The surface this nanobody covered was a patch of helices and adjoining loops, where greasy side chains lay among charged ones. It belonged to our target, an anti-sigma factor antagonist from Actinomycetota.

The target sequence: MRGNPSPLNIVESRERTRTRVQLQGELDIATVPAVAERLHRLRDRHENVVLDLDELDFIDVRGMRLVLAAADDARRDGWSLAVTRGSRAVRLLLEILGIDDHLPHDGRIP

The starting nanobody: QVQLQESGGGLVQAGGSLRLSCAASGIIIEDSVLAWYRQTPGKQRERIAIILEGVSPIYVDSVKGRFTISRDDAKNTMYLQMNSLIPEDTAVYYCNLIRFAGRTFTQFWGRGTQVTVSS

Computed backbone of the complex, before any changes:
């Protein structure tokens, strides 16, 4: 019996007052649902979350949509969400979209 | 061939409103990322609004609350409703469309439409 390999690892760890959720691998249509579920649970528990995108090898527009929707929910509902600047793949996509300064870095919501 | 054509610009008094349209041909705007930019002479082009499917539109602070970006996929057209206009909104306004295909993207620009807000 073999497991189903995932092109994405979600690594959750506690920091002093925040929960870090690090994404490793590829964030796309196939892997978005698992991340969405994890973030929903953390949001429902009112956790202070850092979404760490520094180890993403790939992100497409659907993955970016998830990140932006989470930031939007945080802004709307007062949920504490910070998003790291991200890997080269993330920064390139943000640059293409022209929204590099929109995401909340280090706990700040834009 | 892909073309984006802005319309609806013109001269308007401060406090007034304008609605810009961007009609696309040769490409379907569905599944695309759409944005409005503006540029004043001697300055860099500034993204002022962007709309992605399933996400609240994103605005720069200077237009937030006054401008509304929207799309009508049936008409293959994007809009910018501009209310409470001030002289600082005077600029050439450009529509922008980004189409993603896997790991690649293609970017398209309109030719621009002038908006002039008099005091």
């Amino acid at each position: 019996m073999r497991g189903n390999p995932s092109p994405l690892n979600i690594v959750e760890s506690r920091e002093r007052t925040r929960t870090r959720v690090q994404l490793q691998g590829e964030l796309d249509i196939a892997t978005v649902p698992a991340v969405a579920e994890r973030l929903h649970r953390l949001r429902d528990r009112h956790e202070n979350v850092v979404l760490d995108l520094d180890e993403l090898d790939f992100i497409d527009v659907r993955g970016m949509r998830l990140v932006l929707a989470a930031a939007d929910d945080a802004r709307r509902d007062g949920w504490s969400l910070a998003v790291t600047r991200g890997s080269r793949a993330v920064r390139l996509l943000l640059e293409i979209l022209g929204i590099d300064d929109h995401l909340p870095h280090d706990g700040r919501i834009p | 061939q892909v073309q984006l054509q802005e319309s609806g610009g013109g001269l308007v008094q401060a406090g007034g409103s304008l609605r810009l349209s961007c009609a696309a041909s040769g490409i379907i705007i569905e599944d695309s990322v759409l944005a409005w930019y503006r540029q004043t002479p001697g300055k860099q082009r500034e993204r002022i609004a962007i709309i992605l499917e399933g996400v609240s539109p994103i605005y720069v602070d200077s237009v937030k609350g006054r401008f509304t970006i929207s799309r009508d996929d049936a008409k293959n057209t994007m809009y910018l409703q501009m209310n409470s206009l001030i002289p600082e909104d005077t600029a050439v306004y450009y529509c922008n469309l980004i189409r993603f295909a896997g790991r690649t993207f293609t970017q398209f620009w309109g030719r621009g439409t002038q908006v002039t807000v008099s005091s």

Numbering runs sequentially along each chain, without an antibody scheme. Every structure here was modelled, so every effect on binding is a prediction and not a measurement.

At the start, the binder's CDR2 lay along the target's Arg65, Leu68 and Asp72, while CDR3 covered Val61, Leu93, Ile96 and Leu97. Each variant carried one or more swaps in the binder and was compared with the best design so far, which we will call the template.

We began with I58F in CDR2, which made no real difference in the prediction. The isoleucine had rested against the target's His102, and the ring did likewise while also reaching Leu68. The added contact brought no evident benefit, and the template stayed.

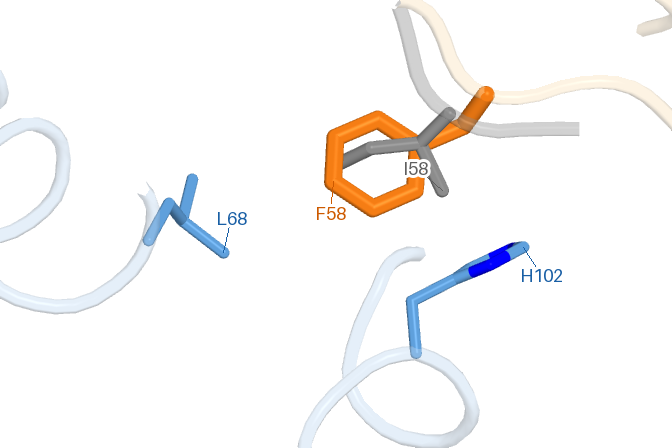
I58F beside the target's Leu68 and His102, with the old side chain in gray, the new one in orange and target residues in blue. Only one of the repeated predictions is pictured each time, with dashes for its possible hydrogen bonds; the discussion ignores those that don't recur across predictions.

G102S with R103V, both in CDR3, gave a predicted loss. The binder's Arg103 had formed a salt bridge with the target's Glu26 and leaned on its Phe58, whereas valine kept only the leaning. Serine, like glycine before it, merely grazed that ring. The missing charge pair is a plausible cause, though the swaps were not separated.

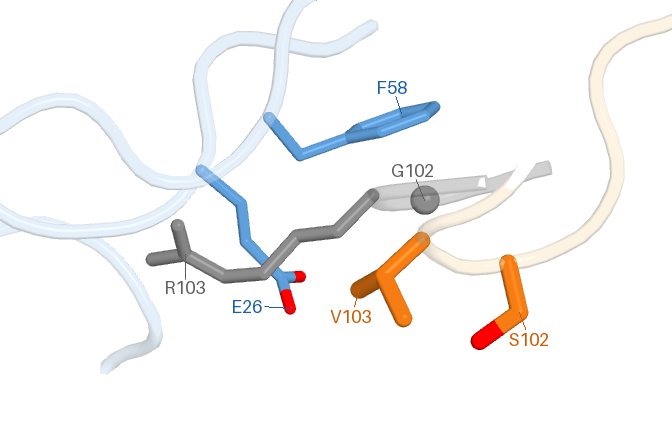
R103V and G102S near the target's Glu26 and Phe58, with the old binder laid onto the new pose.

I58S came out far behind in the prediction. Where isoleucine had met the target's His102, there was now a small polar group, and the binder could no longer be placed with confidence. We can infer that this position needed some hydrophobic bulk.

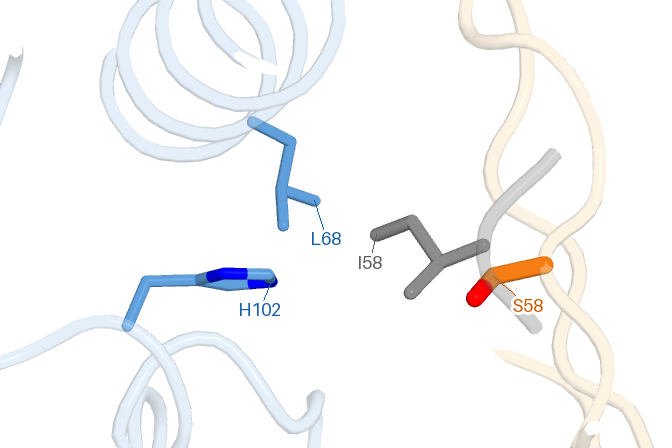
I58S with the target's Leu68 and His102.

Next came E53L in CDR2 with T104S, F105Y and Q107M in CDR3, and this set outperformed the template in silico. The binder's Leu53 gave up glutamate's salt bridge to the target's Arg65, but kept the backbone hydrogen bond and lay against the arginine, whose long aliphatic stem can suit a hydrophobic partner. At binder position 105, the ring shifted from the target's Ile96 to Leu93. The new serine and methionine only brushed the target, and the framework's Arg47 moved its hydrogen bond from the backbone of target Gly98 to that of Ile96. No single swap could claim the credit, and all four went into the new template.

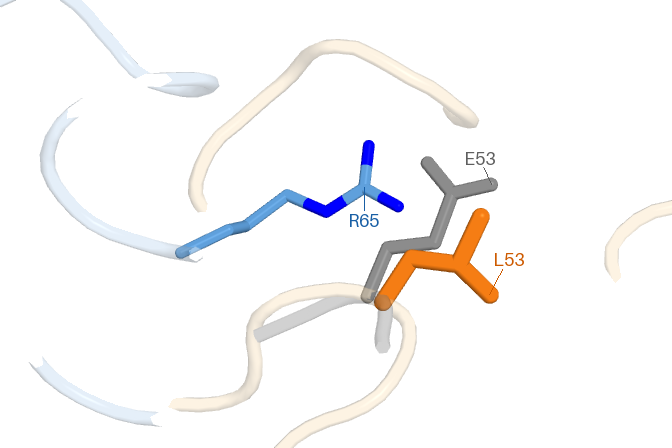
E53L against the target's Arg65.

I58F returned alongside I98V in CDR3, and the pair came out ahead in the prediction. The binder's Phe58 kept the contact with the target's His102 and traded Ile99 for Leu68, while its Val98 sat on the target's Leu97 just as isoleucine had. Since I58F alone had been neutral earlier, the gain may have involved the smaller valine or the changed background, but the contacts did not settle it. Both swaps were carried forward.

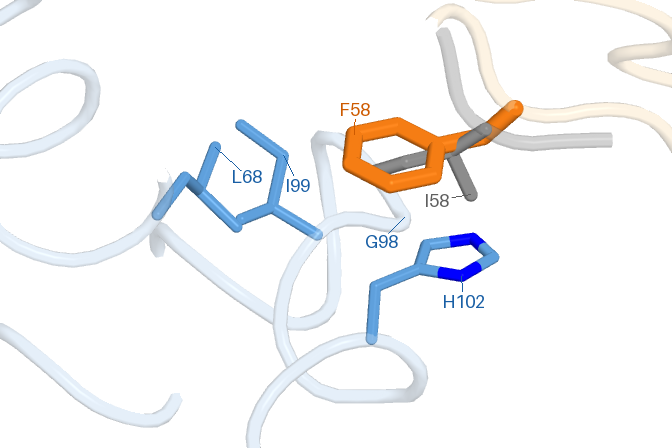
I58F among the target's Leu68, Gly98, Ile99 and His102.

F100Y, a single added hydroxyl in CDR3, produced a large predicted loss. The binder's Phe100 had nestled among the target's Phe58, Asp60, Val61, Met64 and Leu93. Tyrosine lost touch with Phe58 and Met64, and the binder's Arg47 let go of the backbone of target Ile96. This mostly nonpolar pocket probably had neither room nor a good partner for a hydroxyl.

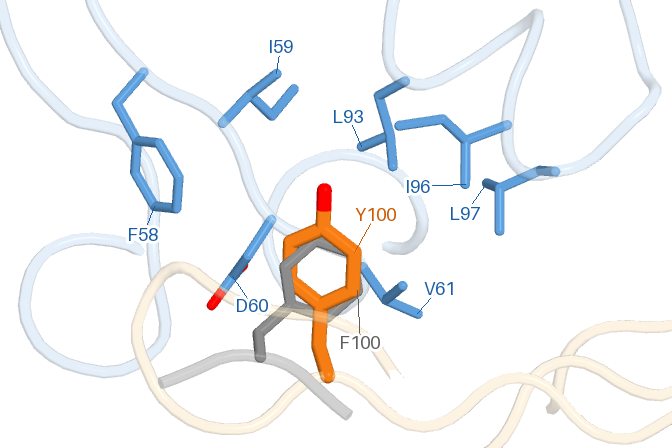
F100Y amid the target's Phe58, Asp60, Val61, Leu93 and neighbouring residues.

The combination of D31I, V55I, F100Y and R103T underperformed badly in silico, and no reliable pose emerged. It removed the salt bridges from the binder's Asp31, in CDR1, to the target's Arg62 and Arg65, and from its Arg103 to the target's Glu26. It also enlarged the valine that lay on target Arg65 and Leu68. With the unfavourable Tyr100 in the binder as well, we could not apportion the blame.

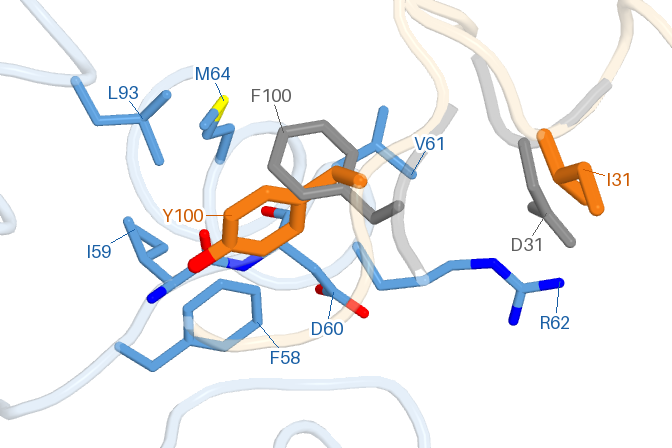
F100Y and D31I near the target's Phe58, Val61, Arg62, Met64 and Leu93, with the variant laid onto the earlier design's pose.

For G102M with Y105N, the predicted loss was again large. Methionine found no lasting contact, and asparagine gave up tyrosine's hold on the target's Leu93 and barely reached Ile96. Uncovering that hydrophobic spot may have been costly, as may losing a glycine that let CDR3 bend.

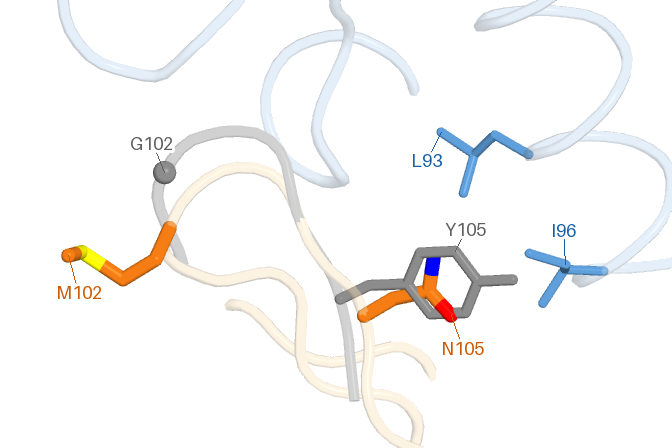
Y105N and G102M with the target's Leu93 and Ile96.

L52W with L53E, neighbours in CDR2, fell well behind in the prediction. Tryptophan spread onto the target's Met64 and Leu97 but left Arg65. Glutamate kept the backbone hydrogen bond to that arginine, yet neither packed against it nor regained the original salt bridge. The binder's Asp31 lost its own bridge to the same residue, and its Val98 came off target Leu97. The bulky indole may have displaced its neighbours, although it was never tried alone.

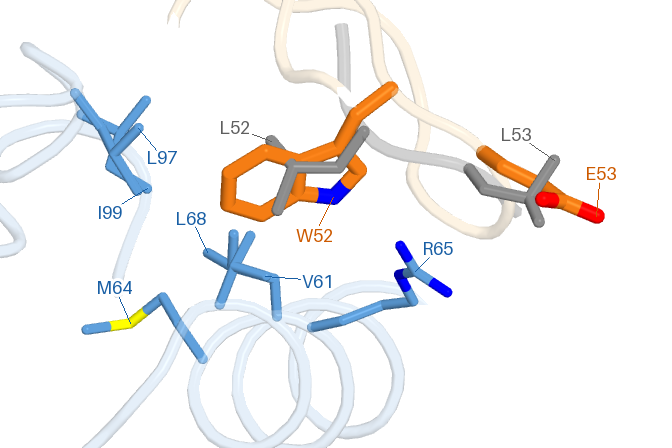
L52W and L53E by the target's Val61, Met64, Arg65, Leu68, Leu97 and Ile99.

S56R, also in CDR2, brought a predicted gain. Serine had by now only a faint contact with the target's Asp72, whereas arginine lay against it and formed a salt bridge. That pairing apparently outweighed the like charge of the target's Arg75 nearby, and this variant became the template.

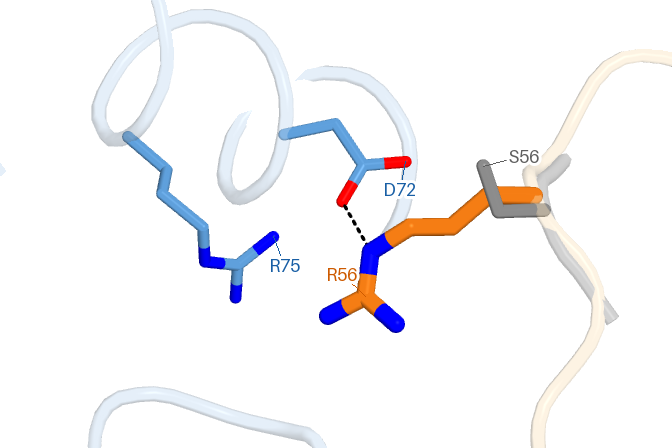
S56R with the target's Asp72 and Arg75.

Together, D31N, L53Y, V55I and Y59Q underperformed by a wide margin in silico. Asparagine reduced the salt bridges with the target's Arg62 and Arg65 to a hydrogen bond with Arg62. Tyrosine still lay on target Arg65 but lost the backbone hydrogen bond. Isoleucine added a contact with the target's Ala69, and glutamine dropped a faint one with His102. A looser grip on the arginines is one reasonable reading.

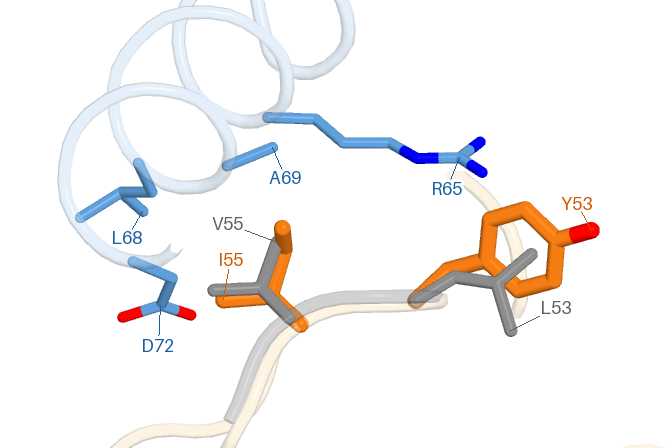
V55I and L53Y along the target's Arg65, Leu68, Ala69 and Asp72.

Pairing V33A in CDR1 with L53S led to a large predicted loss. Alanine no longer reached the target's Val61, and serine scarcely met Arg65, losing both the packing and the backbone hydrogen bond. Shrinking these side chains together probably left the interface underfilled.

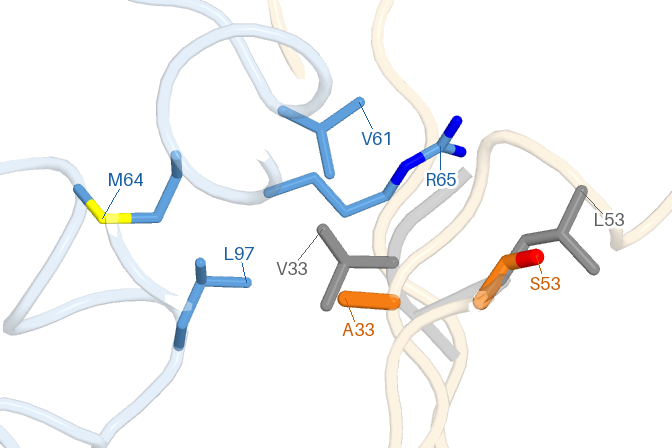
V33A and L53S near the target's Val61, Met64, Arg65 and Leu97.

The variant with L53G, V98I, F100Y and Y105F came out far behind in the prediction. Glycine held only the backbone hydrogen bond to the target's Arg65. Isoleucine moved from target Leu97 to Ile96, which the new phenylalanine touched along with Leu93. The binder's Tyr100 missed the target's Phe58, Met64 and Leu93, and given its showing alone, it was the leading suspect.

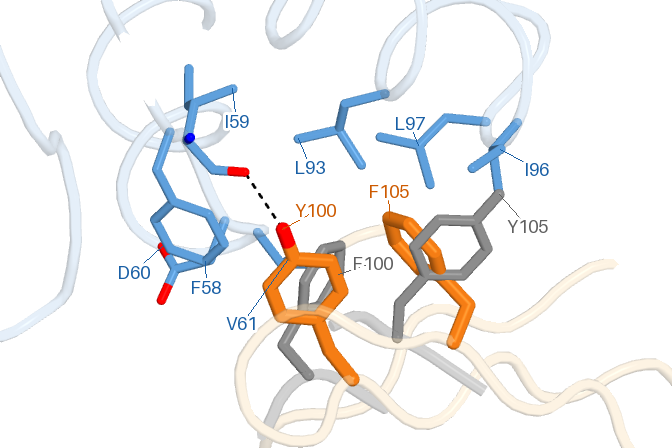
F100Y and Y105F by the target's Phe58, Val61, Leu93, Ile96, Leu97 and neighbouring residues.

L53S with M107Q underperformed in silico. Position 107 of the binder had only a glancing contact either way. Serine again pulled away from the target's Arg65, and the binder's Asp31 and Leu52 lost their hold on it too, suggesting that the cost arose around that arginine.

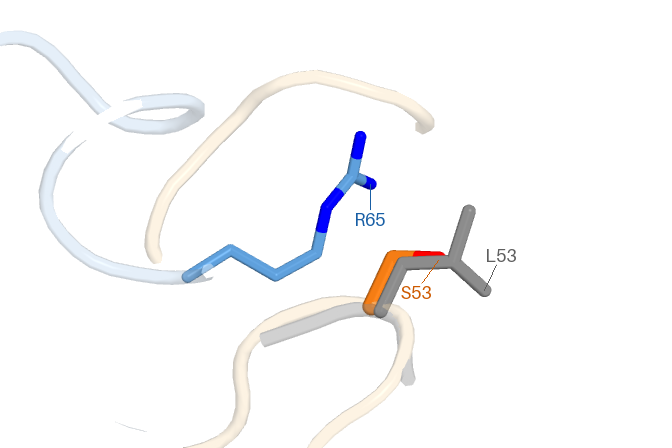
L53S next to the target's Arg65.

V33Y, R56N, G102W and R103L amounted to a large predicted loss, with no dependable pose to inspect. The salt bridges to the target's Asp72 and Glu26 were no longer possible, and big rings replaced a valine on target Val61 and a glycine beside target Phe58. Lost charges, crowding or both could have been responsible.

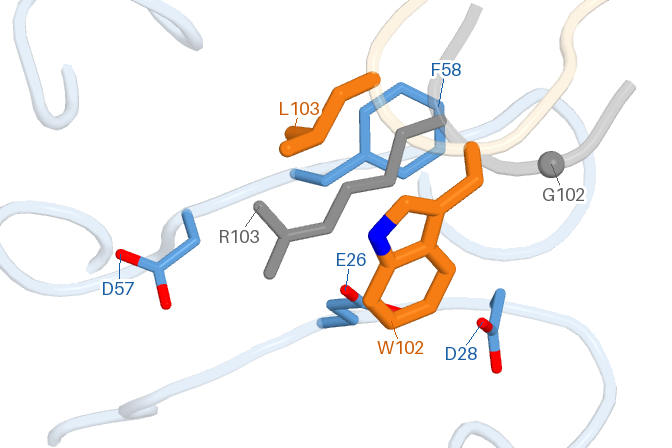
R103L and G102W near the target's Glu26, Asp28, Asp57 and Phe58, with the variant laid onto the earlier design's pose.

On its own, D31Y came out behind in the prediction. Tyrosine rested on the target's Arg62 but could not replace aspartate's salt bridges to Arg62 and Arg65. The binder's Leu52 and Leu53 also parted from target Arg65, so the aspartate may have helped hold that arginine in place.

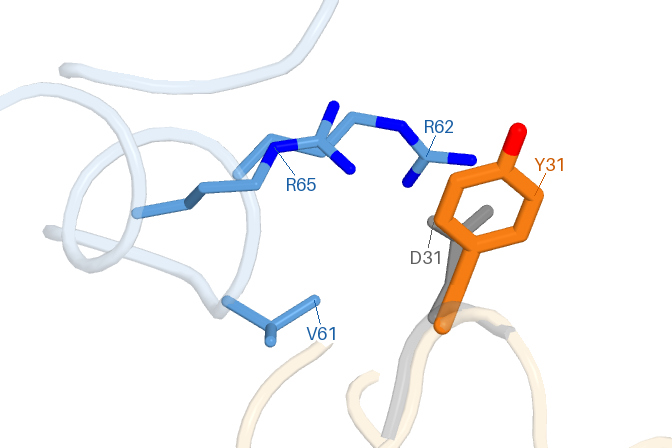
D31Y with the target's Val61, Arg62 and Arg65.

I28T, L53S, R56S and F58L came out about level in the prediction, leaving the template in place. The binder's position 28, in CDR1, stayed clear of the target. This time its Ser53 kept the backbone hydrogen bond to target Arg65, its Ser56 hydrogen-bonded to target Asp72, and leucine covered the target's Leu68 and His102 as phenylalanine had. These substitute contacts may explain the tie, and in this combination neither Leu53 nor Arg56 was indispensable to the binder.

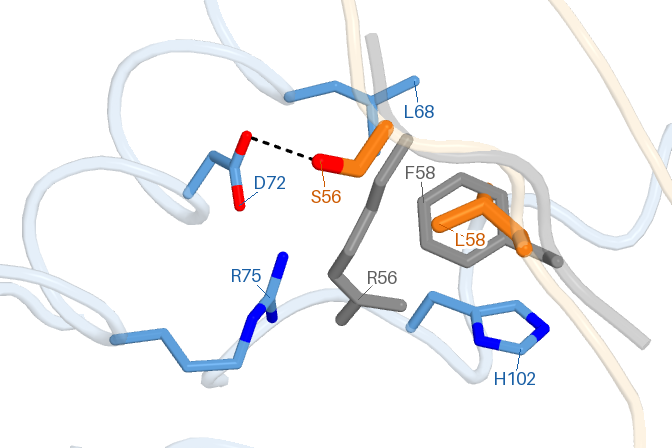
F58L and R56S with the target's Leu68, Asp72, Arg75 and His102.

The best design overall was therefore the template that took up S56R, and it also carried E53L, I58F, I98V, T104S, F105Y and Q107M. It came out far ahead of the starting nanobody in the prediction, with a confidently modelled interface.

Its sequence: QVQLQESGGGLVQAGGSLRLSCAASGIIIEDSVLAWYRQTPGKQRERIAIILLGVRPFYVDSVKGRFTISRDDAKNTMYLQMNSLIPEDTAVYYCNLVRFAGRSYTMFWGRGTQVTVSS

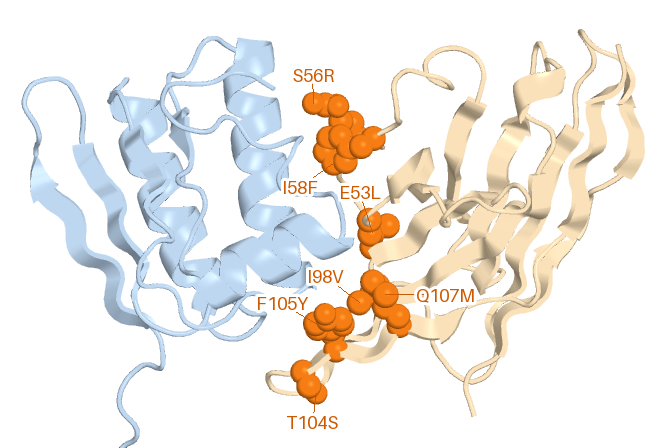
The whole final complex, with the target in pale blue, the binder in pale orange and side chains that differ from the start as orange spheres.

So what did this target want? The predictions favoured a hydrophobic centre, with the binder's Phe100 in the pocket by the target's Phe58, Val61, Met64 and Leu93. Around it, the best design placed Val33, Leu52, Val55 and Val98 on the target's nonpolar side chains, and an aromatic at 105 on target Leu93. Binder position 58 called for isoleucine, leucine or phenylalanine against target His102.

At the rim, the predictions favoured complementary charge: the binder's Asp31 facing the target's Arg62 and Arg65, its Arg56 facing Asp72 and, less certainly, its Arg103 facing Glu26. Leucine at binder position 53, with its backbone hydrogen bond to target Arg65, was a good choice, though serine passed in one setting. The clearest things to avoid in the binder were tyrosine at 100 or 31 and serine at 58. Bulky replacements at 33, 52 and 102 also accompanied predicted losses, but only ever in the company of other swaps.